Student: The target is the arsenate-mycothiol transferase ArsC1: MSEDTFARSHRAQPELLMPQAILSRTAARLAAQYEGIFSTQTVERYVFESYTALRRTSKIHTHLTTLAGKFAADRLTALAQSQGDAPKFVPEVLFICVHNAGRSQMAAALLEHHARGLVHVRSAGSTPTHEINPIVVQAMEELGIDLGSEFPKPLTDDVVAAADVVVSMGCGDACAVYPGKRYLDWQLTDPDDKTVDEVRLIRDDLDARVRQLLSELTTTTVPA

The starting minibinder is: PSPSAALALAILRRPFEYVKKDPDKYPKDKFEKHYEIAKGFNEEEGNEEEIKEIDEMKREVEAM

Co-folded model of the target and the binder:
């Protein structure tokens, strides 16, 4: 069987064809937002790559194309910012942990909450899981912070390249070090398999740390 | 003004200049987001002079 015939046989699977059509339409809609910056082909590659990455760790696939579009859009914004094709009006902070299901999700949501638009925040995991830890969701809801639109996602070079500050929490040397960025390493307990009371302590420690970081960013970033 | 209120205004000046230089390329709605942030911080503190500047920028953008 020829290599072209073999390739066509693998592409003919009904489920793969259906996600491909949806992803192509998603890419077309997103490409309009980046006209003059990225080709339609580049946007499509980002959408399909983002889908593949999320599928690796997902247990439920019914919303996966929507999440892939959201993840791809965020990555393309980050790429445009790192290339100088989109302005960064506010500091960009990236939180990284192992699973992007606990520490980095709490840190990102807490900093975003306190910053009120003065800082832009992203999060990622070196080995993301399929869902945010339900106890973490509960602990954040107690503060009135909704994680319902958040999801675990892998760390990507485009997002790291766009960051001004990179905060690692228990993921070792998970990301490449870029010149001109501030790298922090926060030693916090992994909330996995912890009680809600233990997660509250981790949340409150993160809250204190992100408030201190915000104070530093607001003082350092103010123009003379 | 507090550091946050001063920063919010400093941030707003940047998209304001982008809209002024190239209103076809930089949409007014991007300015509007930063307007709301700067106005919120400065109104909470009663920074009357800063509020006047913020509102003047808004009026200029709307007149474009």
């Amino acid at each position: 069987m020829s290599e072209d015939t073999f390739a066509r046989s693998h592409r003919a699977q009904p489920e793969l064809l259906m996600p491909q059509a949806i992803l192509s339409r998603t890419a077309a809609r997103l490409a309009a937002q980046y006209e003059g910056i990225f080709s339609t082909q580049t946007v499509e590659r980002y959408v399909f790559e983002s889908y593949t990455a999320l599928r690796r760790t997902s247990k439920i696939h019914t919303h996966l194309t929507t999440l892939a579009g959201k993840f791809a859009a965020d990555r393309l914004t980050a790429l445009a910012q790192s290339q100088g094709d989109a302005p960064k009006f506010v500091p960009e902070v990236l939180f990284i942990c192992v699973h992007n299901a606990g520490r980095s999700q709490m840190a990102a949501a807490l900093l975003e909450h306190h910053a009120r638009g003065l800082v832009h925040v992203r999060s990622a995991g070196s080995t993301p899981t399929h869902e945010i830890n339900p106890i973490v969701v509960q602990a954040m809801e107690e503060l009135g912070i909704d994680l319902g639109s958040e999801f675990p996602k892998p760390l990507t070079d485009d997002v790291v390249a766009a960051a001004d500050v990179v905060v690692s929490m228990g993921c070792g040397d998970a990301c490449a070090v870029y010149p001109g960025k501030r790298y922090l390493d926060w030693q916090l307990t992994d909330p996995d398999d912890k009680t809600v009371d233990e997660v509250r302590l981790i949340r409150d420690d993160l809250d204190a740390r992100v408030r201190q970081l915000l104070s530093e960013l607001t003082t350092t970033t103010v123009p003379a | 003004p507090s550091p946050s209120a001063a920063l919010a205004l400093a941030i707003l000046r940047r998209p304001f200049e982008y809209v002024k230089k190239d209103p076809d390329k930089y949409p007014k709605d991007k300015f509007e987001k930063h307007y709301e942030i700067a106005k919120g911080f400065n109104e909470e503190e009663g920074n009357e002079e800063e509020i006047k500047e913020i509102d003047e920028m808004k009026r200029e953008v709307e007149a474009m």

All structures and binding effects here, however plausible, are computed rather than measured.

I need a binder at least as good as this one. Does Pro15→Ile/Gly40→Ala clear that bar?

Tutor: Yes, it is predicted to surpass it, and becomes the template, our best design so far. Ile15, in the binder's first helix, rests against target Phe89 as proline did. Ala40, in the second, only grazes target Arg116, like glycine before it. Binder Lys30 takes over from His34 in touching Phe89. Both replacements suit helices, which may help, but their contributions cannot be separated.

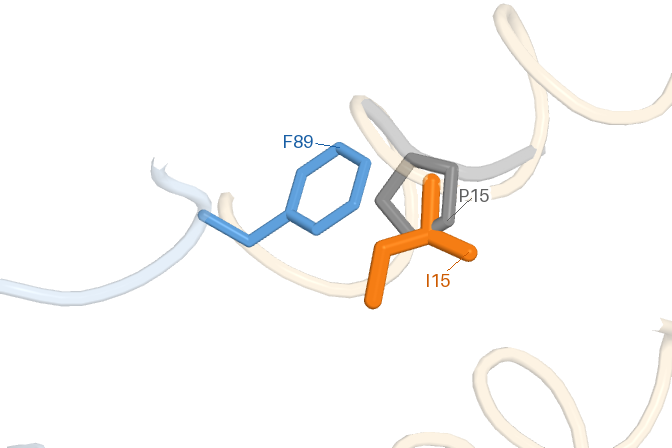
Pro15→Ile beside target Phe89, with the old side chain gray, the new one orange and target residues blue. Throughout, dashed lines are the polar contacts of just the one model drawn; only those that persist from model to model count as bonds in the text.

Student: Is Leu7→Phe/Ile11→Tyr expected to make the binder stickier?

Tutor: No, it is predicted to be much less sticky. Both first-helix residues originally touch target Leu118. Phe7 keeps that contact, while Tyr11 loses it and reaches Phe89, Pro91 and Val222. Binder Arg14 and Tyr18 stop packing against Phe89, suggesting that the added bulk disturbs the helix's fit.

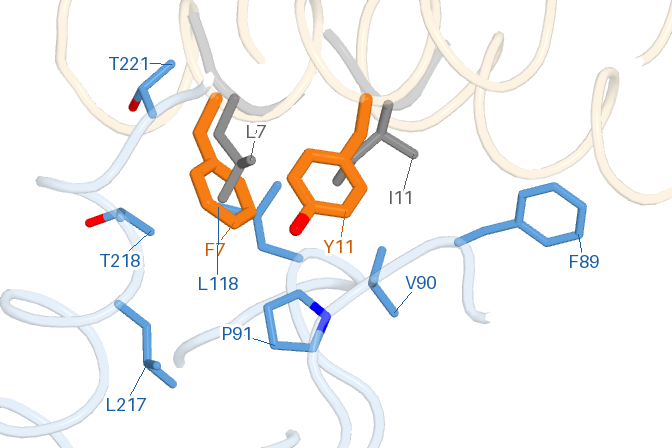
Leu7→Phe/Ile11→Tyr among target Phe89, Val90, Pro91, Leu118 and Thr218.

Student: Is Lys30→Ile/Asn42→His predicted to improve on the template?

Tutor: No, they come out roughly equal. In the second helix, Ile30 lies against target Phe89 as lysine did, so a stretch of hydrocarbon may be enough there. Neither residue at 42 makes lasting target contact.

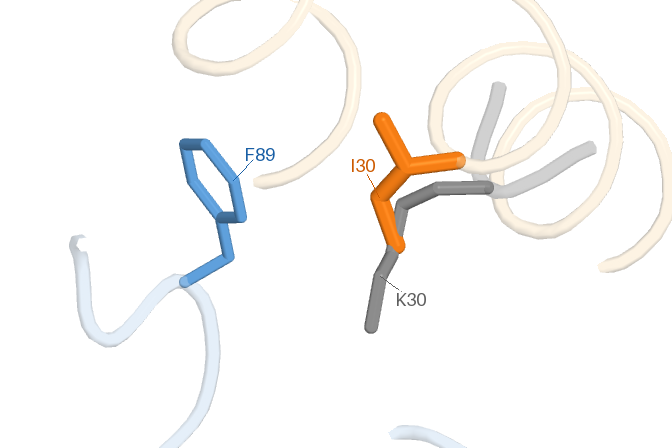
Lys30→Ile beside target Phe89.

Student: Does Pro27→Phe weaken the interaction?

Tutor: No, the predicted interaction tightens, and this becomes the template. Proline at this second-helix position had no stable contact, whereas phenylalanine reaches Pro87 and Phe89 on a target loop. Its ring probably helps by covering their nonpolar surfaces.

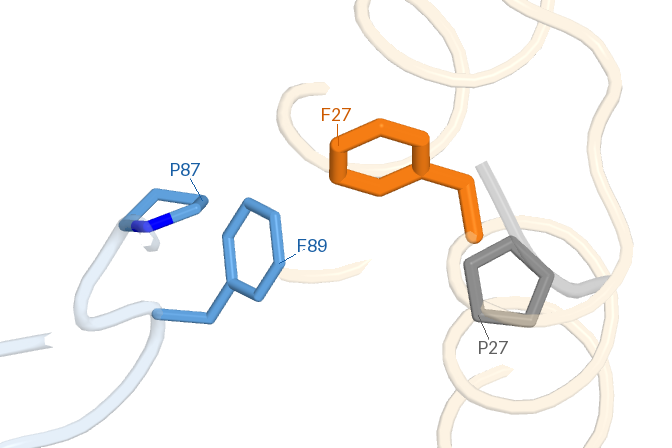
Pro27→Phe near target Pro87 and Phe89, with the old binder laid onto the new pose.

Student: Is the binder expected to bind better or worse after Ala8→Tyr/Ile15→Asn?

Tutor: Far worse, by prediction. Ala8 skimmed target Leu118 and Ile15 lay against Phe89, but the variant cannot be placed reliably on the target. Tyrosine might crowd the interface, or polar asparagine might suit Phe89 poorly.

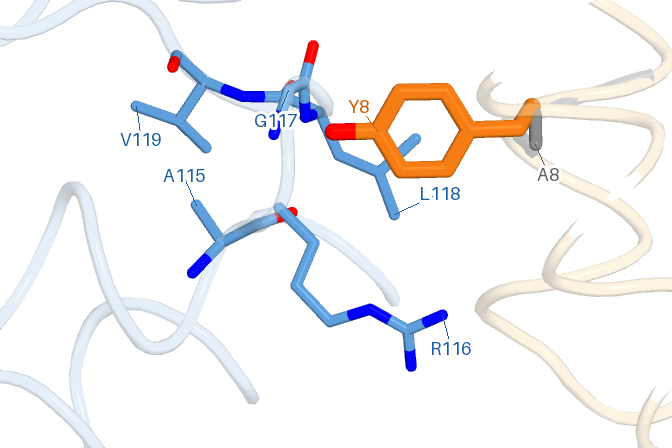
Ala8→Tyr near target Arg116, Gly117 and Leu118, with the variant laid onto the earlier design's pose.

Student: Does Ala6→Leu at least equal the template?

Tutor: Yes, it is predicted to match it, so the template stays. Ala6, in the first helix, just brushes target Val222, and leucine finds no lasting partner for its extra hydrocarbon.

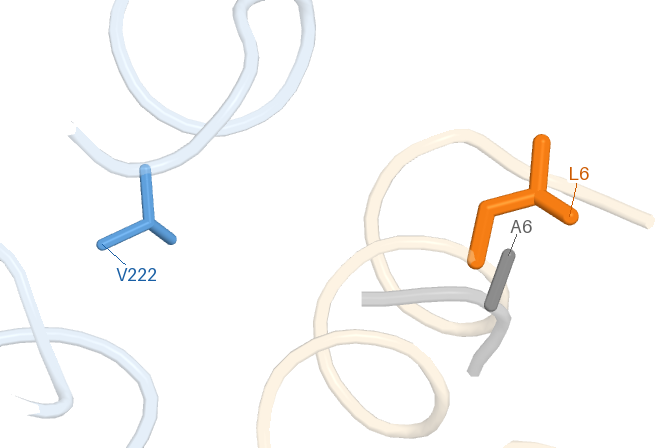
Ala6→Leu near target Val222.

Student: Is the Ile15→Leu/Phe41→Tyr variant predicted to bind more tightly?

Tutor: No, its predicted binding is weaker. Leu15 still meets target Phe89. In the second helix, Tyr41 keeps phenylalanine's contacts with target Arg116 and Leu118 and adds a hydrogen bond to the Ala115 backbone. These contacts do not explain the decline, and either replacement could be responsible.

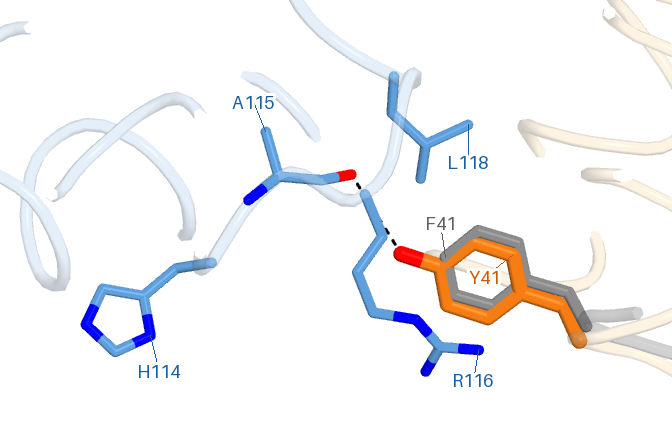
Phe41→Tyr beside target Ala115, Arg116 and Leu118.

Student: Would Tyr26→Arg be an improvement?

Tutor: No, predicted binding is about level. Neither side chain at this second-helix position holds a contact with the target, which may be why exchanging a ring for a charge matters so little.

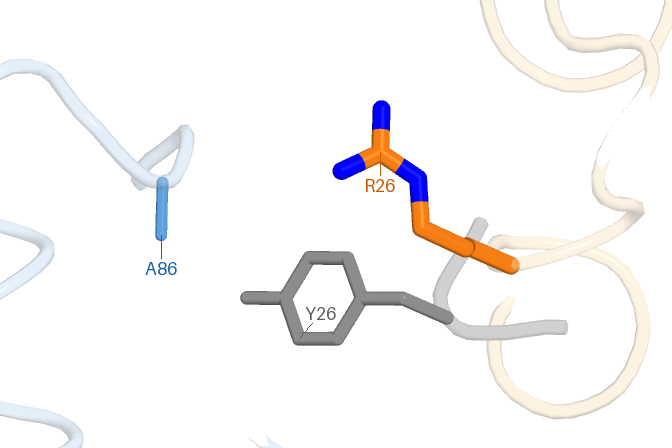
Tyr26→Arg near target Ala86.

Student: Does Ser4→Ile loosen the binder's hold?

Tutor: Yes, the predicted interaction weakens greatly. Serine, early in the first helix, lightly touches target Leu118 and Thr218. Isoleucine packs against both, and binder Ala8 and Ile37 also settle against Leu118. The added contacts do not account for the loss, though serine may help start the helix in a way that branched isoleucine cannot.

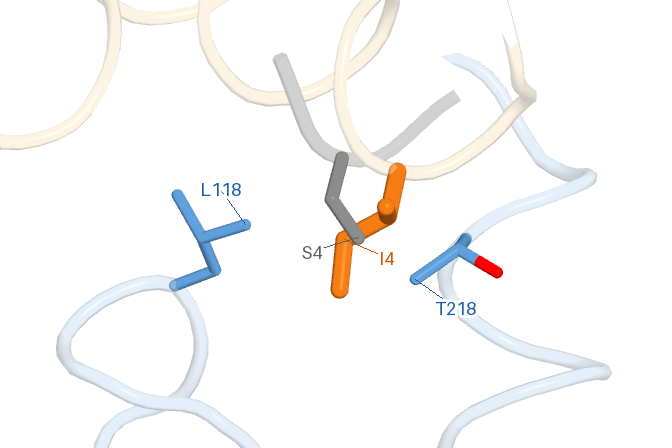
Ser4→Ile beside target Leu118 and Thr218.

Student: Is predicted binding better or worse with Ala10→Ser/Ile15→Lys?

Tutor: Much worse in the predictions. The two first-helix positions still touch target Pro223 and Phe89, respectively. Binder Tyr26 gains target Ala86, but Phe27 loses Phe89. Both replacements bring polar groups to nonpolar partners, a plausible cost that cannot be assigned to either alone.

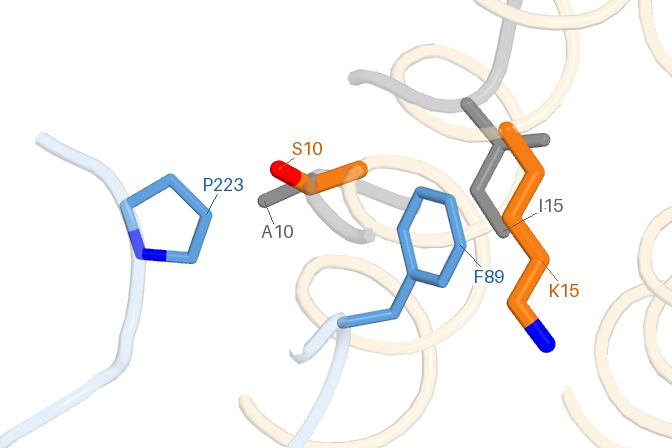
Ala10→Ser/Ile15→Lys beside target Pro223 and Phe89.

Student: Does Tyr26→Phe reach the template's standard?

Tutor: Yes, it is expected to match it, without displacing it. Position 26 lacks lasting target contact with or without the hydroxyl, consistent with its tolerance of arginine.

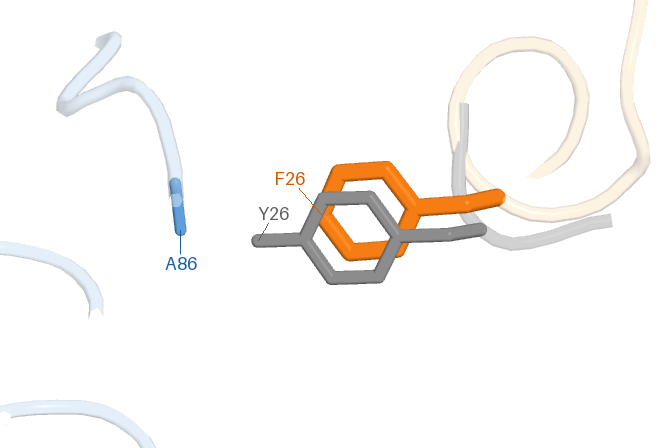
Tyr26→Phe near target Ala86.

Student: Is Pro3→Phe likely to add stickiness?

Tutor: No, predicted stickiness is about the same. Near the binder's N-terminus, proline grazes target Val222, while phenylalanine lies against Thr218 and Thr219. Binder Lys25 also gains target Gln33, and Tyr26 gains target Tyr34 and Ile37. Touching more of the target brings no evident benefit here.

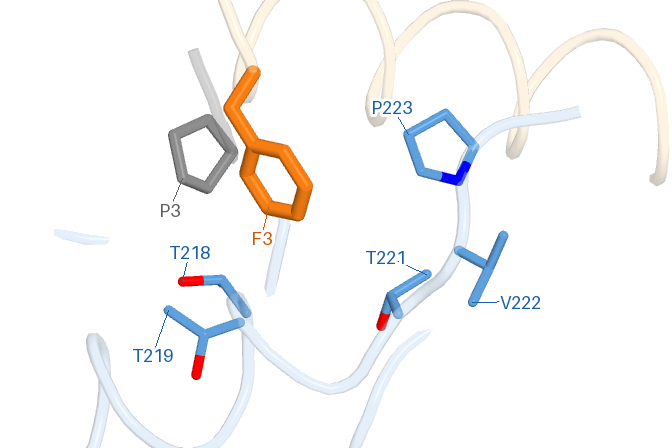
Pro3→Phe near target Thr218, Thr219 and Val222.

Student: Does Ala8→Pro count as an improvement?

Tutor: No, the two are predicted to be roughly equal. Pro8 sits more fully against target Leu118 than alanine did, while binder Leu7 loses that contact and Tyr26 picks up target Ala86. Proline often disrupts helices, but here the changes may offset one another.

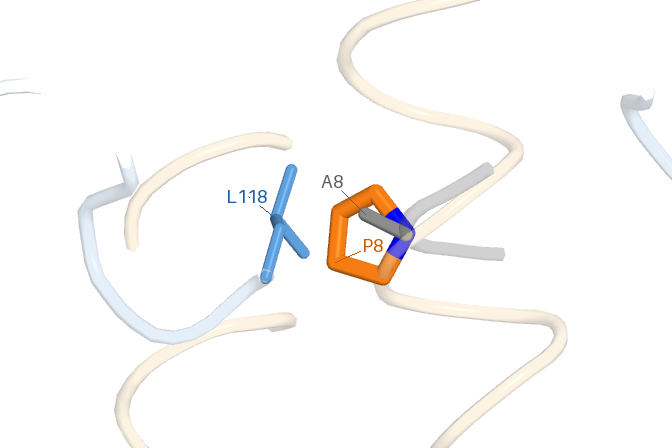
Ala8→Pro beside target Leu118.

Student: Does Leu7→Met/Lys30→Phe weaken the interaction?

Tutor: No, the modelled interaction is essentially unaffected. Met7 keeps leucine's contacts with target Leu118, Thr218 and Thr221 and adds Pro91 and Val222, while Phe30 takes lysine's place against Phe89. Binder Ile11 gains Leu118, and Ala10 loses Pro223. Flexible methionine seems an acceptable stand-in for leucine.

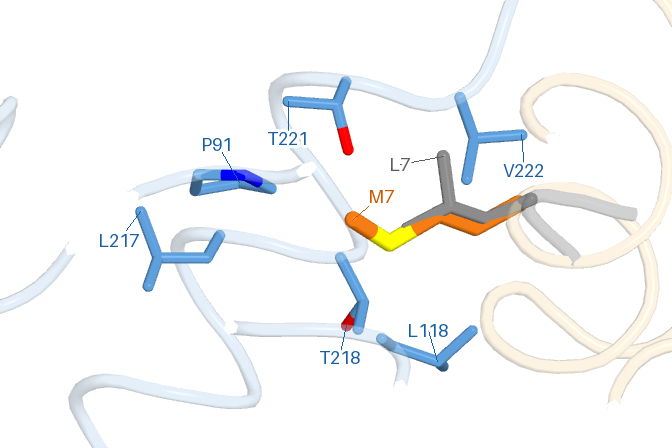
Leu7→Met among target Pro91, Leu118, Thr218, Thr221 and Val222.

Student: Would computed binding be better or worse after Asp24→Asn?

Tutor: Better, according to the predictions, so this becomes the template. Aspartate, in the loop between the binder's helices, had no firm contact, and asparagine just reaches target Glu35. Removing a negative charge near that glutamate may relieve repulsion. Binder Leu7 loses target Thr221, while Lys25 gains target Gln33 and Tyr26 gains target Tyr34 and Ile37. Those gains also came with Pro3→Phe, so they may not explain the improvement.

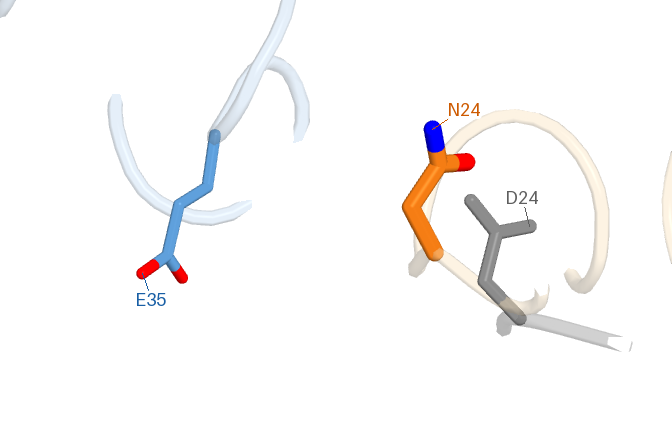
Asp24→Asn near target Glu35.

Student: Is Phe41→Tyr alone at least as good as the template?

Tutor: Yes, it is predicted to match it, and the template stays. The ring again contacts target Arg116 and Leu118, and the hydrogen bond to the Ala115 backbone returns, perhaps only repaying the cost of taking the hydroxyl out of water. This points to Ile15→Leu as the likelier cause of the earlier decline, although the template has since changed.

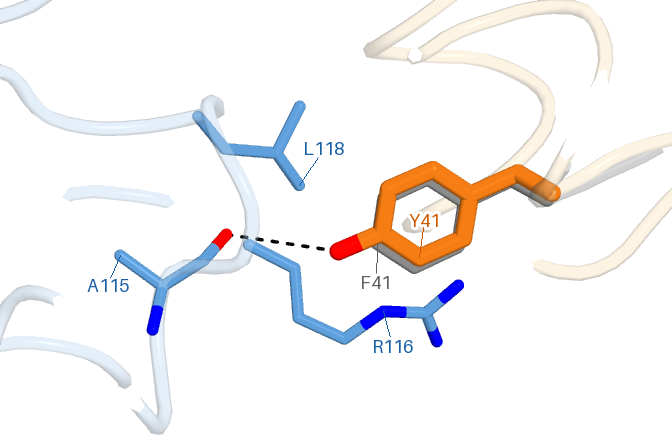
Phe41→Tyr next to target Ala115, Arg116 and Leu118.

Student: Which design is best overall?

Tutor: The one carrying Pro15→Ile/Asp24→Asn/Pro27→Phe/Gly40→Ala, which has a confidently modelled interface and is predicted to bind far better than the start: PSPSAALALAILRRIFEYVKKDPNKYFKDKFEKHYEIAKAFNEEEGNEEEIKEIDEMKREVEAM

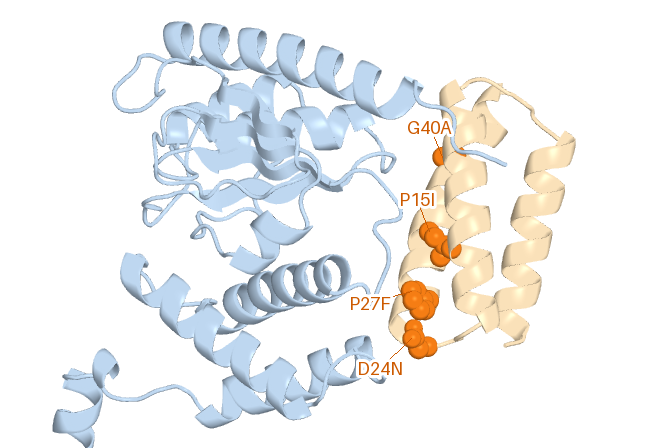
The final complex, with the target pale blue, the binder pale orange and side chains that differ from the start as orange spheres.

Student: What does this target want from a binder?

Tutor: The predictions favor nonpolar cover for target Pro87 and Phe89. Binder Tyr18 and Phe27 contact both, while Arg14, Ile15 and Lys30 add to the packing on Phe89. Position 30 also accepts isoleucine or phenylalanine. Isoleucine looks safest at 15, though every alternative came with a second replacement.

They also favor aliphatic residues at binder 7 and 11, against target Leu118, Thr218 and Val90, and an aromatic ring at 41, against Arg116 and Leu118. Neutral asparagine is preferred to aspartate at 24, near target Glu35. Binder Arg14 hydrogen-bonds to the target's Lys88 backbone and Glu44 forms a salt bridge with Arg116, though neither was varied.

The predictions argue against paired aromatics at 7 and 11, isoleucine at 4 and, more tentatively, polar residues at 15. Extra contacts alone do not ensure better predicted binding.